# Editing an antibody Fv against a GIY-YIG domain-containing protein

The target is a GIY-YIG domain-containing protein: MYFVYILECVDGTYYTGITNKLRNRIRRHQQGKGAKYTRGRLPVILRYIEICSGKSEALKREYQIKKMKRGEKEYLIKMFDKERMKNSVYPKEL

Starting Fv, with heavy chain (HC) and light chain (LC) each numbered sequentially: VH: QVQLVQSGAEVKKPGASVKVSCKASGYSFTLSRMNWVRQAPGQGLEWMGEIRAVNGKAYYDEKFQGRVTMTRDTSISTAYMELSRLRSDDTAVYYCARPDLSSPIGLAYWGQGTTVTVSS VL: DIQMTQSPSFLSASVGDRVTITCRASQSIESYLAWYQQKPEKAPKRLIYKASTLDSGVPSRFSGSGSGTEFTLTISSLQPEDFATYYCQQDYSPTRTFGQGTKLEIK

This is the structural model for those sequences.
């Protein structure tokens, strides 16, 4: 239902957010109508998606990911890429 | 405090099935990926598969495909591993284990193990 | 699958010795490797993750190094409580693979 996501910004930094409408939220980021952080760092690339059962768990997970060092975030991104290539259950339109 | 508590020892005959449970506490169960690892007597560790608690999607090692089923019940924070058509060489200790949510490389938390003995 | 090969399979050493256990991956796993200690009748305990990062509460005499295909676990001054079997494990692919183990006996 809720998603936690990571965007890679043009400067190579990562932005973490949550949403219940992932496609719409990513589109808003790309249009410069997202967060202030990403508006100054376009274009952005969706690198990571994690499904959460509800908003409360998504907020907790967002906090955990934001505290990760860059190497740990890169591990999440790498495993997500491998799982996408091996399994088609993830949203492809994103 | 993360805890993984497994069901008790089981004795089975060849051809039967076994279902081992792993009850989790001390964290948000649906945020985790539960792994199952077994160890035959005097042998090394063997990864069996992983289940995503949020949606119940599992990924199995090829050796167990077709015989293993991993499930979970989120209402009681419990994961299950069922192994069917048991053979004597399935005699092992079966562990549940999961990564740390903030540093997810490797398996940070382990259950106490469940001994399954398959004998005629 | 990515094969993990440990050496030696068996090691006998004295208290105070420096010991080194090696682990080789069949293909590059970058730094996505963990080391475990297992004592008889006990579940494994993760000692090191991401090749070289020590888990909380693990004595500083343990260290890990390596990247790519070759990795080492080092105990700088062996203690009696270090008698155990040690496993490496790759976490580079969706399938996790363990080495066959190294049994460390104290002389």
């Amino acid at each position: 239902m809720y998603f936690v996501y990571i965007l890679e910004c043009v400067d190579g930094t990562y932005y973490t957010g949550i949403t219940n409408k992932l496609r719409n939220r990513i589109r808003r980021h790309q249009q410069g109508k997202g967060a202030k952080y990403t508006r100054g760092r376009l274009p952005v690339i969706l690198r990571y998606i994690e499904i959460c059962s509800g908003k409360s768990e998504a907020l907790k997970r967002e906090y955990q990911i934001k505290k990760m060092k860059r190497g740990e975030k890169e591990y999440l991104i790498k495993m997500f890429d491998k799982e996408r290539m091996k399994n088609s259950v993830y949203p492809k339109e994103l | 405090q993360v805890q993984l508590v497994q069901s008790g020892a089981e004795v089975k005959k060849p051809g039967a099935s076994v279902k081992v449970s792993c009850k989790a506490s001390g964290y948000s169960f649906t945020l985790s990926r539960m792994n199952w690892v077994r160890q035959a007597p005097g042998q090394g560790l063997e990864w069996m598969g992983e289940i995503r608690a949020v949606n119940g999607k599992a990924y199995y090692d090829e050796k167990f495909q077709g015989r293993v089923t991993m499930t979970r019940d989120t209402s009681i924070s419990t994961a299950y591993m069922e192994l069917s058509r048991l053979r004597s060489d399935d005699t092992a200790v079966y562990y549940c284990a999961r990564p740390d949510l903030s540093s997810p490389i490797g398996l940070a938390y382990w259950g106490q193990g469940t001994t399954v003995t398959v004998s005629s | 699958d990515i094969q993990m090969t440990q050496s030696p399979s068996f090691l006998s050493a004295s208290v105070g010795d420096r010991v080194t256990i090696t682990c080789r991956a069949s293909q590059s796993i970058e730094s996505y490797l963990a080391w475990y200690q297992q004592k008889p009748e006990k579940a494994p305990k993760r000692l090191i993750y991401k090749a070289s990062t020590l888990d909380s509460g693990v004595p500083s005499r343990f260290s890990g190094s390596g990247s790519g295909t070759e990795f080492t676990l080092t105990i700088s001054s062996l203690q009696p409580e270090d008698f155990a079997t040690y496993y490496c494990q790759q976490d580079y692919s969706p399938t996790r693979t363990f080495g066959q183990g190294t049994k460390l006996e104290i002389k």

All structures and effects on binding described here are computer predictions, not measurements.

## HC CDR3 and the neighbouring loops

Problem: HC Ile105 rests against target Tyr75. What does arginine in place of Ile105 do?

Solution: It ranks worse, so the starting Fv remains the parent sequence, the best design so far and the basis for the next trial. The variant cannot be placed reliably on the target. A long, charged side chain probably suits this aromatic surface less than a compact hydrocarbon does.

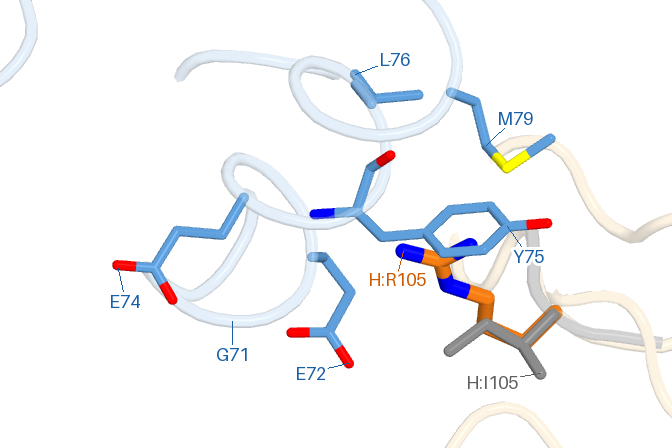
Arginine (orange) in place of HC Ile105 (gray), overlaid on the parent pose near target Glu72, Tyr75 and Met79 (blue). Dashes in these pictures mark polar contacts in a single prediction; some don't hold up in repeat predictions, and the text doesn't count them.

Problem: HC Tyr59 has no steady partner, and LC Tyr92 lies against target Lys82. What follows from glutamate in place of Tyr59 and aspartate in place of Tyr92?

Solution: The pair is expected to enhance affinity and enters the parent sequence. HC Glu59 forms a salt bridge with target Lys86. LC Asp92 bridges to target Lys78 and Lys82, with a backbone hydrogen bond to the latter, while HC Val54 loses touch with target Ser53. Matching lysines with acids likely helps, though this trial cannot divide the credit.

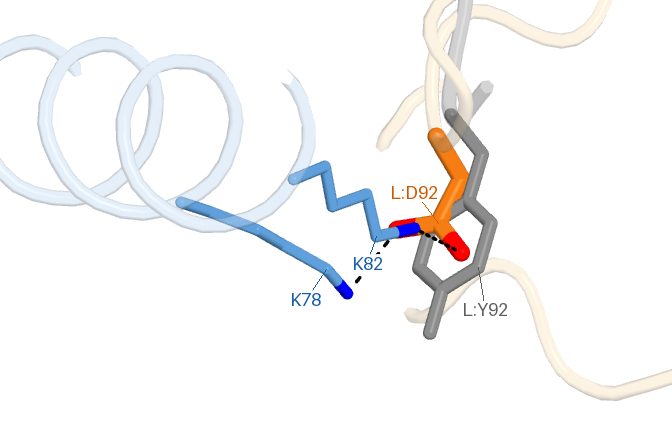
Aspartate in place of LC Tyr92, with target Lys78 and Lys82.

Problem: HC Ile105 and LC Tyr32 both touch target Tyr75, and Tyr32 also meets target Lys78. How does the design fare with valine in place of Ile105 and lysine in place of Tyr32?

Solution: It ranks far worse, with no dependable binding pose, and is dropped. Valine offers less surface, while lysine removes a ring and brings positive charge near target Lys78. Either could be responsible.

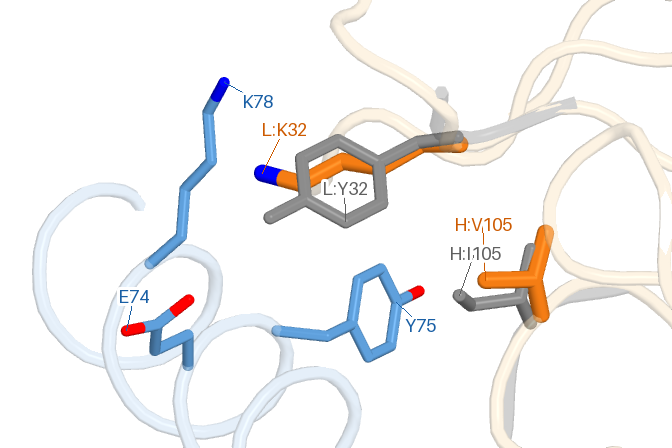
Lysine in place of LC Tyr32 and valine in place of HC Ile105, overlaid on the parent pose near target Glu74, Tyr75 and Lys78.

Problem: HC Ser102 only grazes target Gln64, Met68 and Glu72. What about isoleucine in place of Ser102?

Solution: This edit ranks better and is carried forward. HC Ile102 settles against target Gln64, Lys67 and Met68. Its larger, nonpolar side chain probably covers the methionine and the hydrocarbon stems of the other two, which serine could hardly reach.

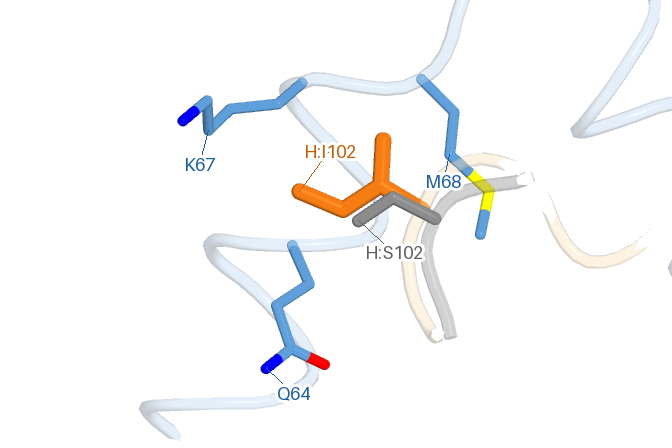
Isoleucine in place of HC Ser102, with target Gln64, Lys67 and Met68.

## Across the HC face

Problem: HC Ser28 hydrogen-bonds to target Lys60, and HC Arg33 forms a salt bridge with target Glu83. What comes of threonine in place of Ser28 and histidine in place of Arg33?

Solution: The edits are expected to reduce affinity greatly, and neither is kept. No trustworthy pose emerges. Histidine, shorter and mostly neutral, would struggle to preserve the salt bridge, although this trial does not separate the two edits.

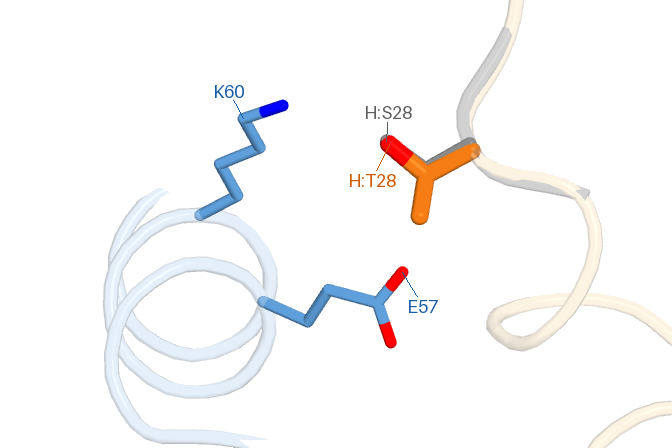
Threonine in place of HC Ser28, overlaid on the parent pose near target Glu57 and Lys60.

Problem: HC Ser28 bonds to target Lys60, while HC Ile102 covers target Gln64, Lys67 and Met68. What if threonine in place of Ser28 comes with aspartate in place of Ile102?

Solution: The variant ranks far worse and is set aside, its placement uncertain. Burying a carboxylate against methionine is plausibly costly even with a lysine nearby, but the threonine may also contribute.

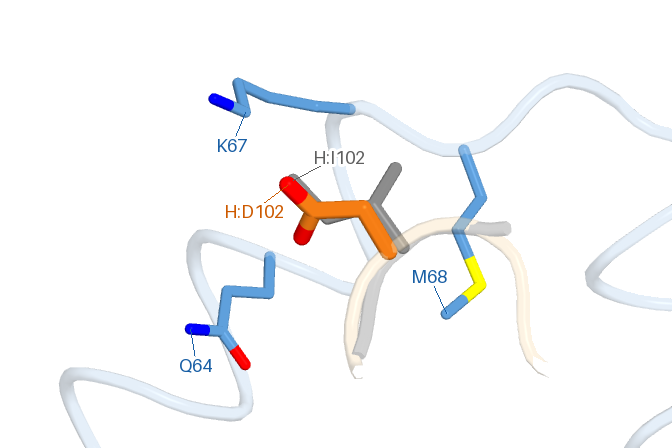
Aspartate in place of HC Ile102, with target Gln64, Lys67 and Met68.

Problem: HC Val54 sits on Ile51 and Cys52 in a target strand. What is the effect of lysine in place of Val54?

Solution: It is expected to reduce affinity sharply, so valine stays. The modelled complex is too uncertain to show new contacts. This nonpolar patch probably has neither room for a long side chain nor a partner for its charge.

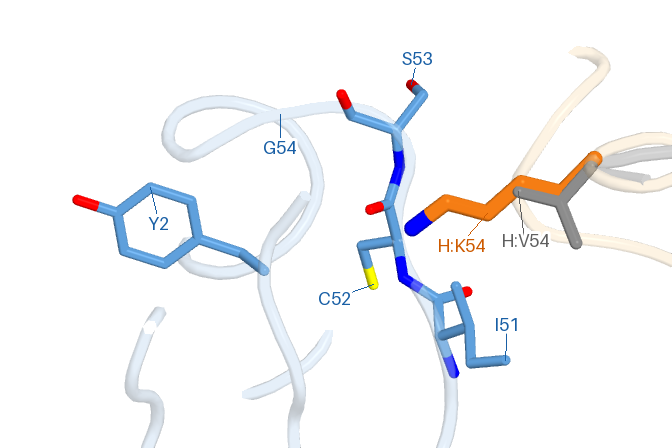
Lysine in place of HC Val54, overlaid on the parent pose near target Ile51, Cys52 and Ser53.

Problem: HC Arg33 pairs with target Glu83. How does serine in place of Arg33 compare?

Solution: It ranks far worse, yields no reliable pose and is discarded. This single edit shows that the arginine matters in its own right, presumably because serine has neither the reach nor the charge for the salt bridge.

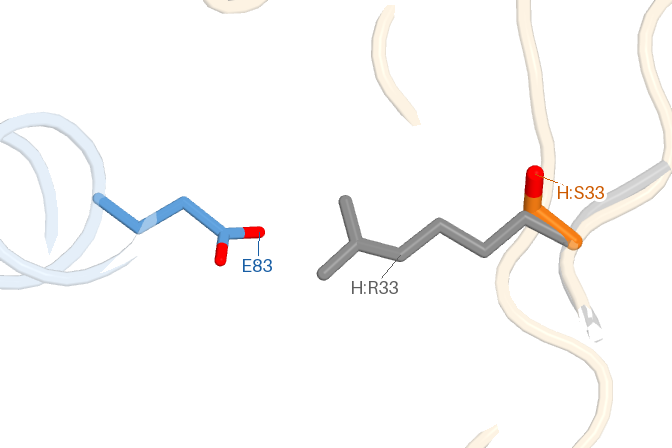
Serine in place of HC Arg33, overlaid on the parent pose near target Glu83.

## The target helices bearing Glu57 and Lys82

Problem: HC Leu31 lies against target Glu57 and Arg61, and LC Asp92 bridges to target Lys78 and Lys82. What happens with glutamine in place of Leu31 and serine in place of Asp92?

Solution: The pair ranks worse, and the parent sequence stands. HC Gln31 trades the packing for a hydrogen bond to the backbone of target Glu57. LC Ser92 keeps the backbone bond to target Lys82 but loses the salt bridges. Elsewhere, LC Pro94 meets target Lys82 and HC Ser28 releases target Lys60. The lost charge pairing is a likely cause, though it is not isolated.

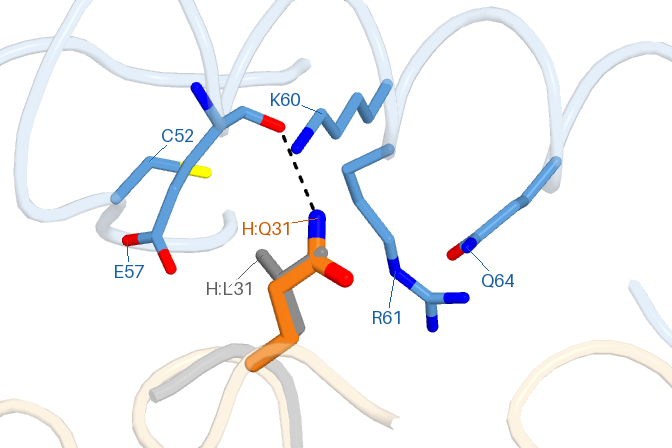
Glutamine in place of HC Leu31, with target Glu57, Lys60 and Arg61.

Problem: HC Leu31 contacts target Glu57 and Arg61, while LC Pro94 just brushes target Lys86. What do asparagine in place of Leu31 and leucine in place of Pro94 do?

Solution: Together they are expected to enhance affinity, and both join the parent sequence. HC Asn31 touches target Glu57 and hydrogen-bonds to its backbone. LC Leu94 lies along target Lys82, Glu83 and Lys86. HC Thr30 gains a hydrogen bond to target Ser53 and HC Lys57 reaches target Val89, while HC Ser28 loses its bond to target Lys60. Either the broader packing or the new bonds could explain the gain.

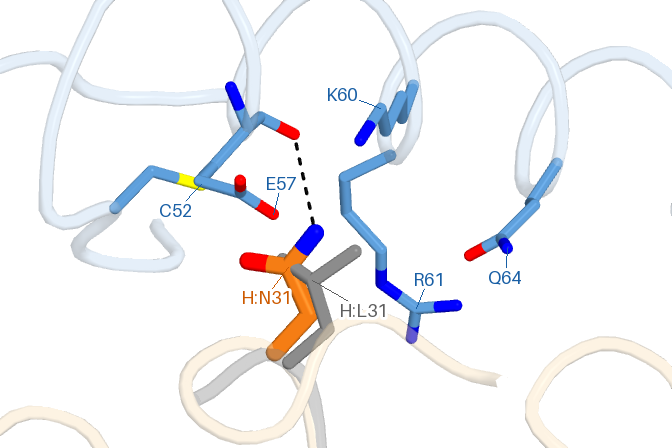
Asparagine in place of HC Leu31, with target Glu57, Lys60 and Arg61.

Problem: HC Ser28 now skims target Glu57 and Lys60, and HC Glu59 pairs with target Lys86. What about threonine in place of Ser28 with tyrosine in place of Glu59?

Solution: The variant ranks about the same and is not adopted. HC Thr28 leans on target Glu57, and HC Tyr59 hydrogen-bonds to target Asn87, perhaps offsetting the lost salt bridge. Threonine's tolerance here suggests that HC His33 and Asp102 drove the earlier losses it shared in.

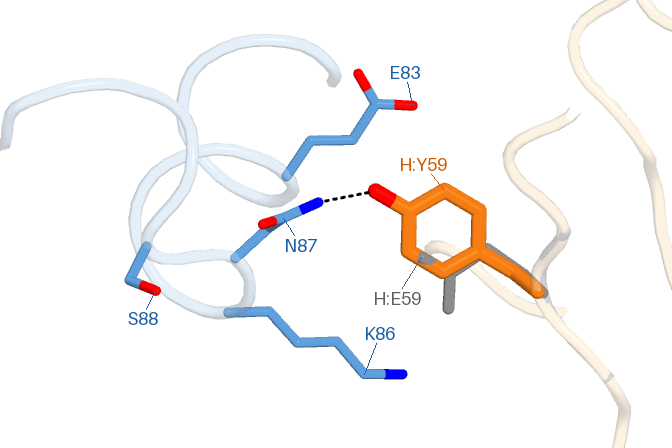
Tyrosine in place of HC Glu59, with target Glu83, Lys86 and Asn87.

Problem: HC Asn31 touches target Glu57 and bonds to its backbone. What does a return to leucine in place of Asn31 do?

Solution: Predicted affinity is essentially unchanged, and asparagine stays. HC Leu31 again lies against target Glu57 and Arg61, while HC Thr30 loses its bond to target Ser53. Packing and hydrogen bonding seem to trade evenly here, which points to LC Leu94 as the source of the gain when it arrived with HC Asn31.

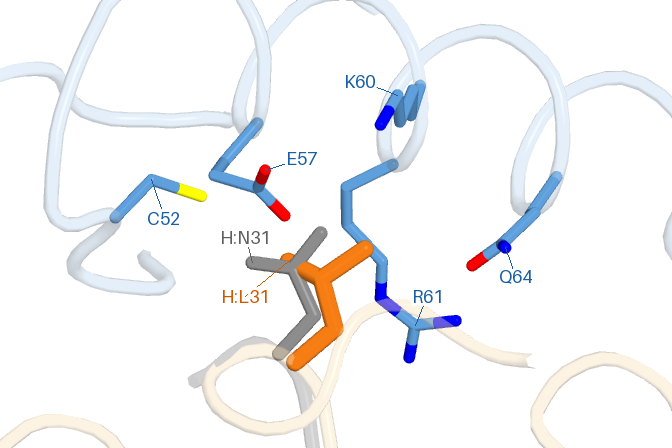
Leucine in place of HC Asn31, with target Glu57, Lys60 and Arg61.

## From target Tyr75 to the C-terminal loop

Problem: HC Asn55 makes only glancing contact with target Val89, and HC Glu59 bridges to target Lys86. How do aspartate in place of Asn55 and tyrosine in place of Glu59 fare?

Solution: This variant ranks better and becomes the parent sequence. HC Tyr59 now rests on target Glu83 and hydrogen-bonds to it, while HC Asp55 has no steady partner. HC Arg52 gains packing against target Tyr90, and HC Lys57 leaves target Val89. Tyrosine brought no gain alongside HC Thr28, so aspartate may help the loop settle differently, but its own contacts do not explain the result.

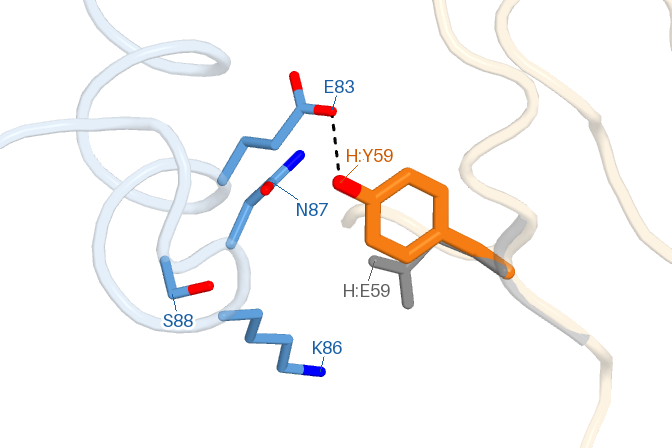
Tyrosine in place of HC Glu59, with target Glu83, Lys86 and Asn87.

Problem: HC Arg52 forms a salt bridge with target Glu83 and both lies against and hydrogen-bonds to target Tyr90. What follows from lysine in place of Arg52?

Solution: The edit is expected to reduce affinity and is dropped. HC Lys52 preserves the salt bridge and hydrogen bond but not the packing. Arginine's flat guanidinium group probably gives the tyrosine ring a surface that lysine cannot.

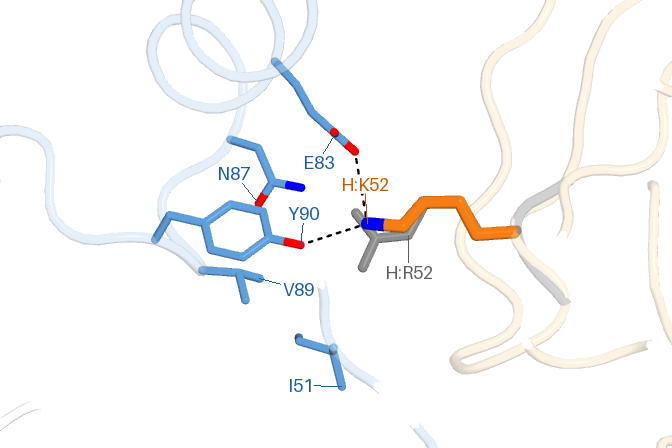
Lysine in place of HC Arg52, with target Glu83 and Tyr90.

Problem: LC Asp91 hydrogen-bonds to target Tyr75 through both backbone and side chain. What is the effect of isoleucine in place of Asp91?

Solution: It ranks about level with the parent sequence, which is retained. LC Ile91 keeps the backbone bond, and LC Leu94 gains contact with target Met79. The side-chain bond appears dispensable, or the added packing makes up for it.

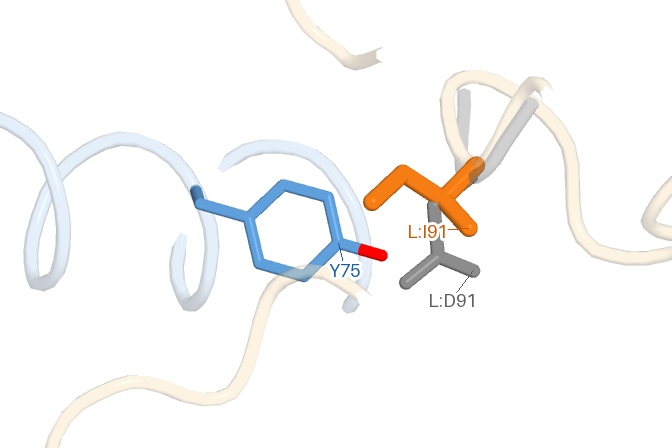
Isoleucine in place of LC Asp91, with target Tyr75.

Problem: HC Tyr59 rests on and hydrogen-bonds to target Glu83. What happens with proline in place of Tyr59?

Solution: The variant ranks worse, so tyrosine remains. HC Pro59 makes no lasting contact, and HC Arg52 loses both its salt bridge to target Glu83 and its packing against target Tyr90. Proline may distort the backbone or remove support for that arginine.

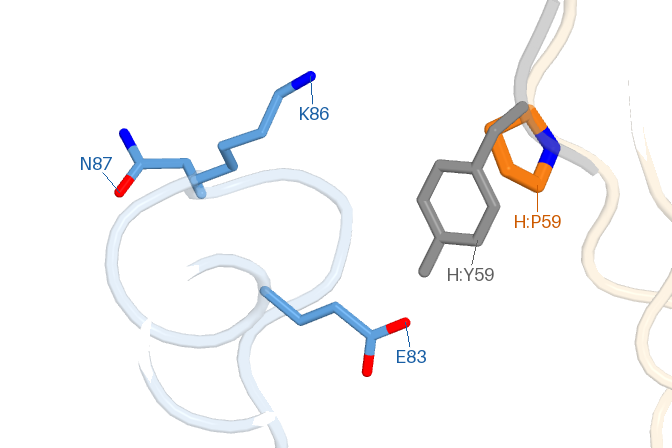
Proline in place of HC Tyr59, with target Glu83, Lys86 and Asn87.

## The whole interface

The best design overall ranks far better than the starting Fv: VH: QVQLVQSGAEVKKPGASVKVSCKASGYSFTNSRMNWVRQAPGQGLEWMGEIRAVDGKAYYDEKFQGRVTMTRDTSISTAYMELSRLRSDDTAVYYCARPDLISPIGLAYWGQGTTVTVSS VL: DIQMTQSPSFLSASVGDRVTITCRASQSIESYLAWYQQKPEKAPKRLIYKASTLDSGVPSRFSGSGSGTEFTLTISSLQPEDFATYYCQQDDSLTRTFGQGTKLEIK

It differs from the start by HC Asn31, Asp55 and Ile102 and LC Asp92 and Leu94, with HC position 59 back at tyrosine. Its interface is predicted with confidence.

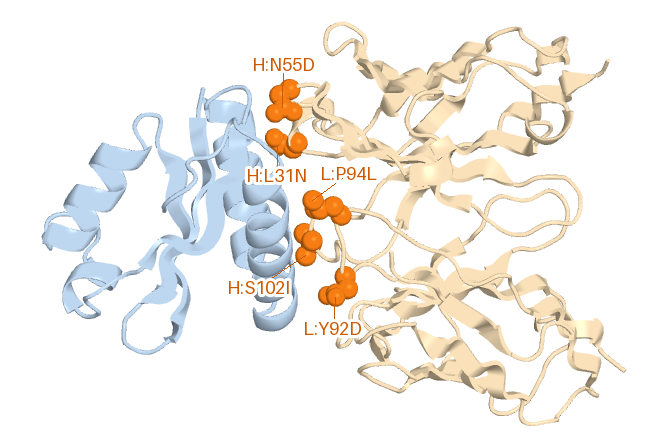
The final complex, with the target pale blue, the binder pale orange and side chains that differ from the start as orange spheres.

The predictions favor matching charge patch by patch. Target Glu83 calls for arginines at HC 33 and 52, the latter also lying against target Tyr90, and takes a hydrogen bond from HC Tyr59. Target Lys78 and Lys82 suit an acid at LC 92, with LC Glu30 also pairing with Lys78.

They also favor nonpolar side chains that fill the available space: HC Val54 on the target strand, HC Leu101 and Ile102 around target Gln64 and Met68, and LC Leu94 along target Lys82, Glu83 and Lys86. HC Pro104, HC Ile105 and LC Tyr32 surround target Tyr75. There is more freedom at HC 31, which accepts leucine or asparagine, and at LC 91, which accepts aspartate or isoleucine.

The predictions argue against charge at HC 54 and 105, and probably at HC 102 and LC 32, where it was tried only in paired edits. They also disfavor proline at HC 59 and the loss of either arginine facing target Glu83, even to lysine at HC 52.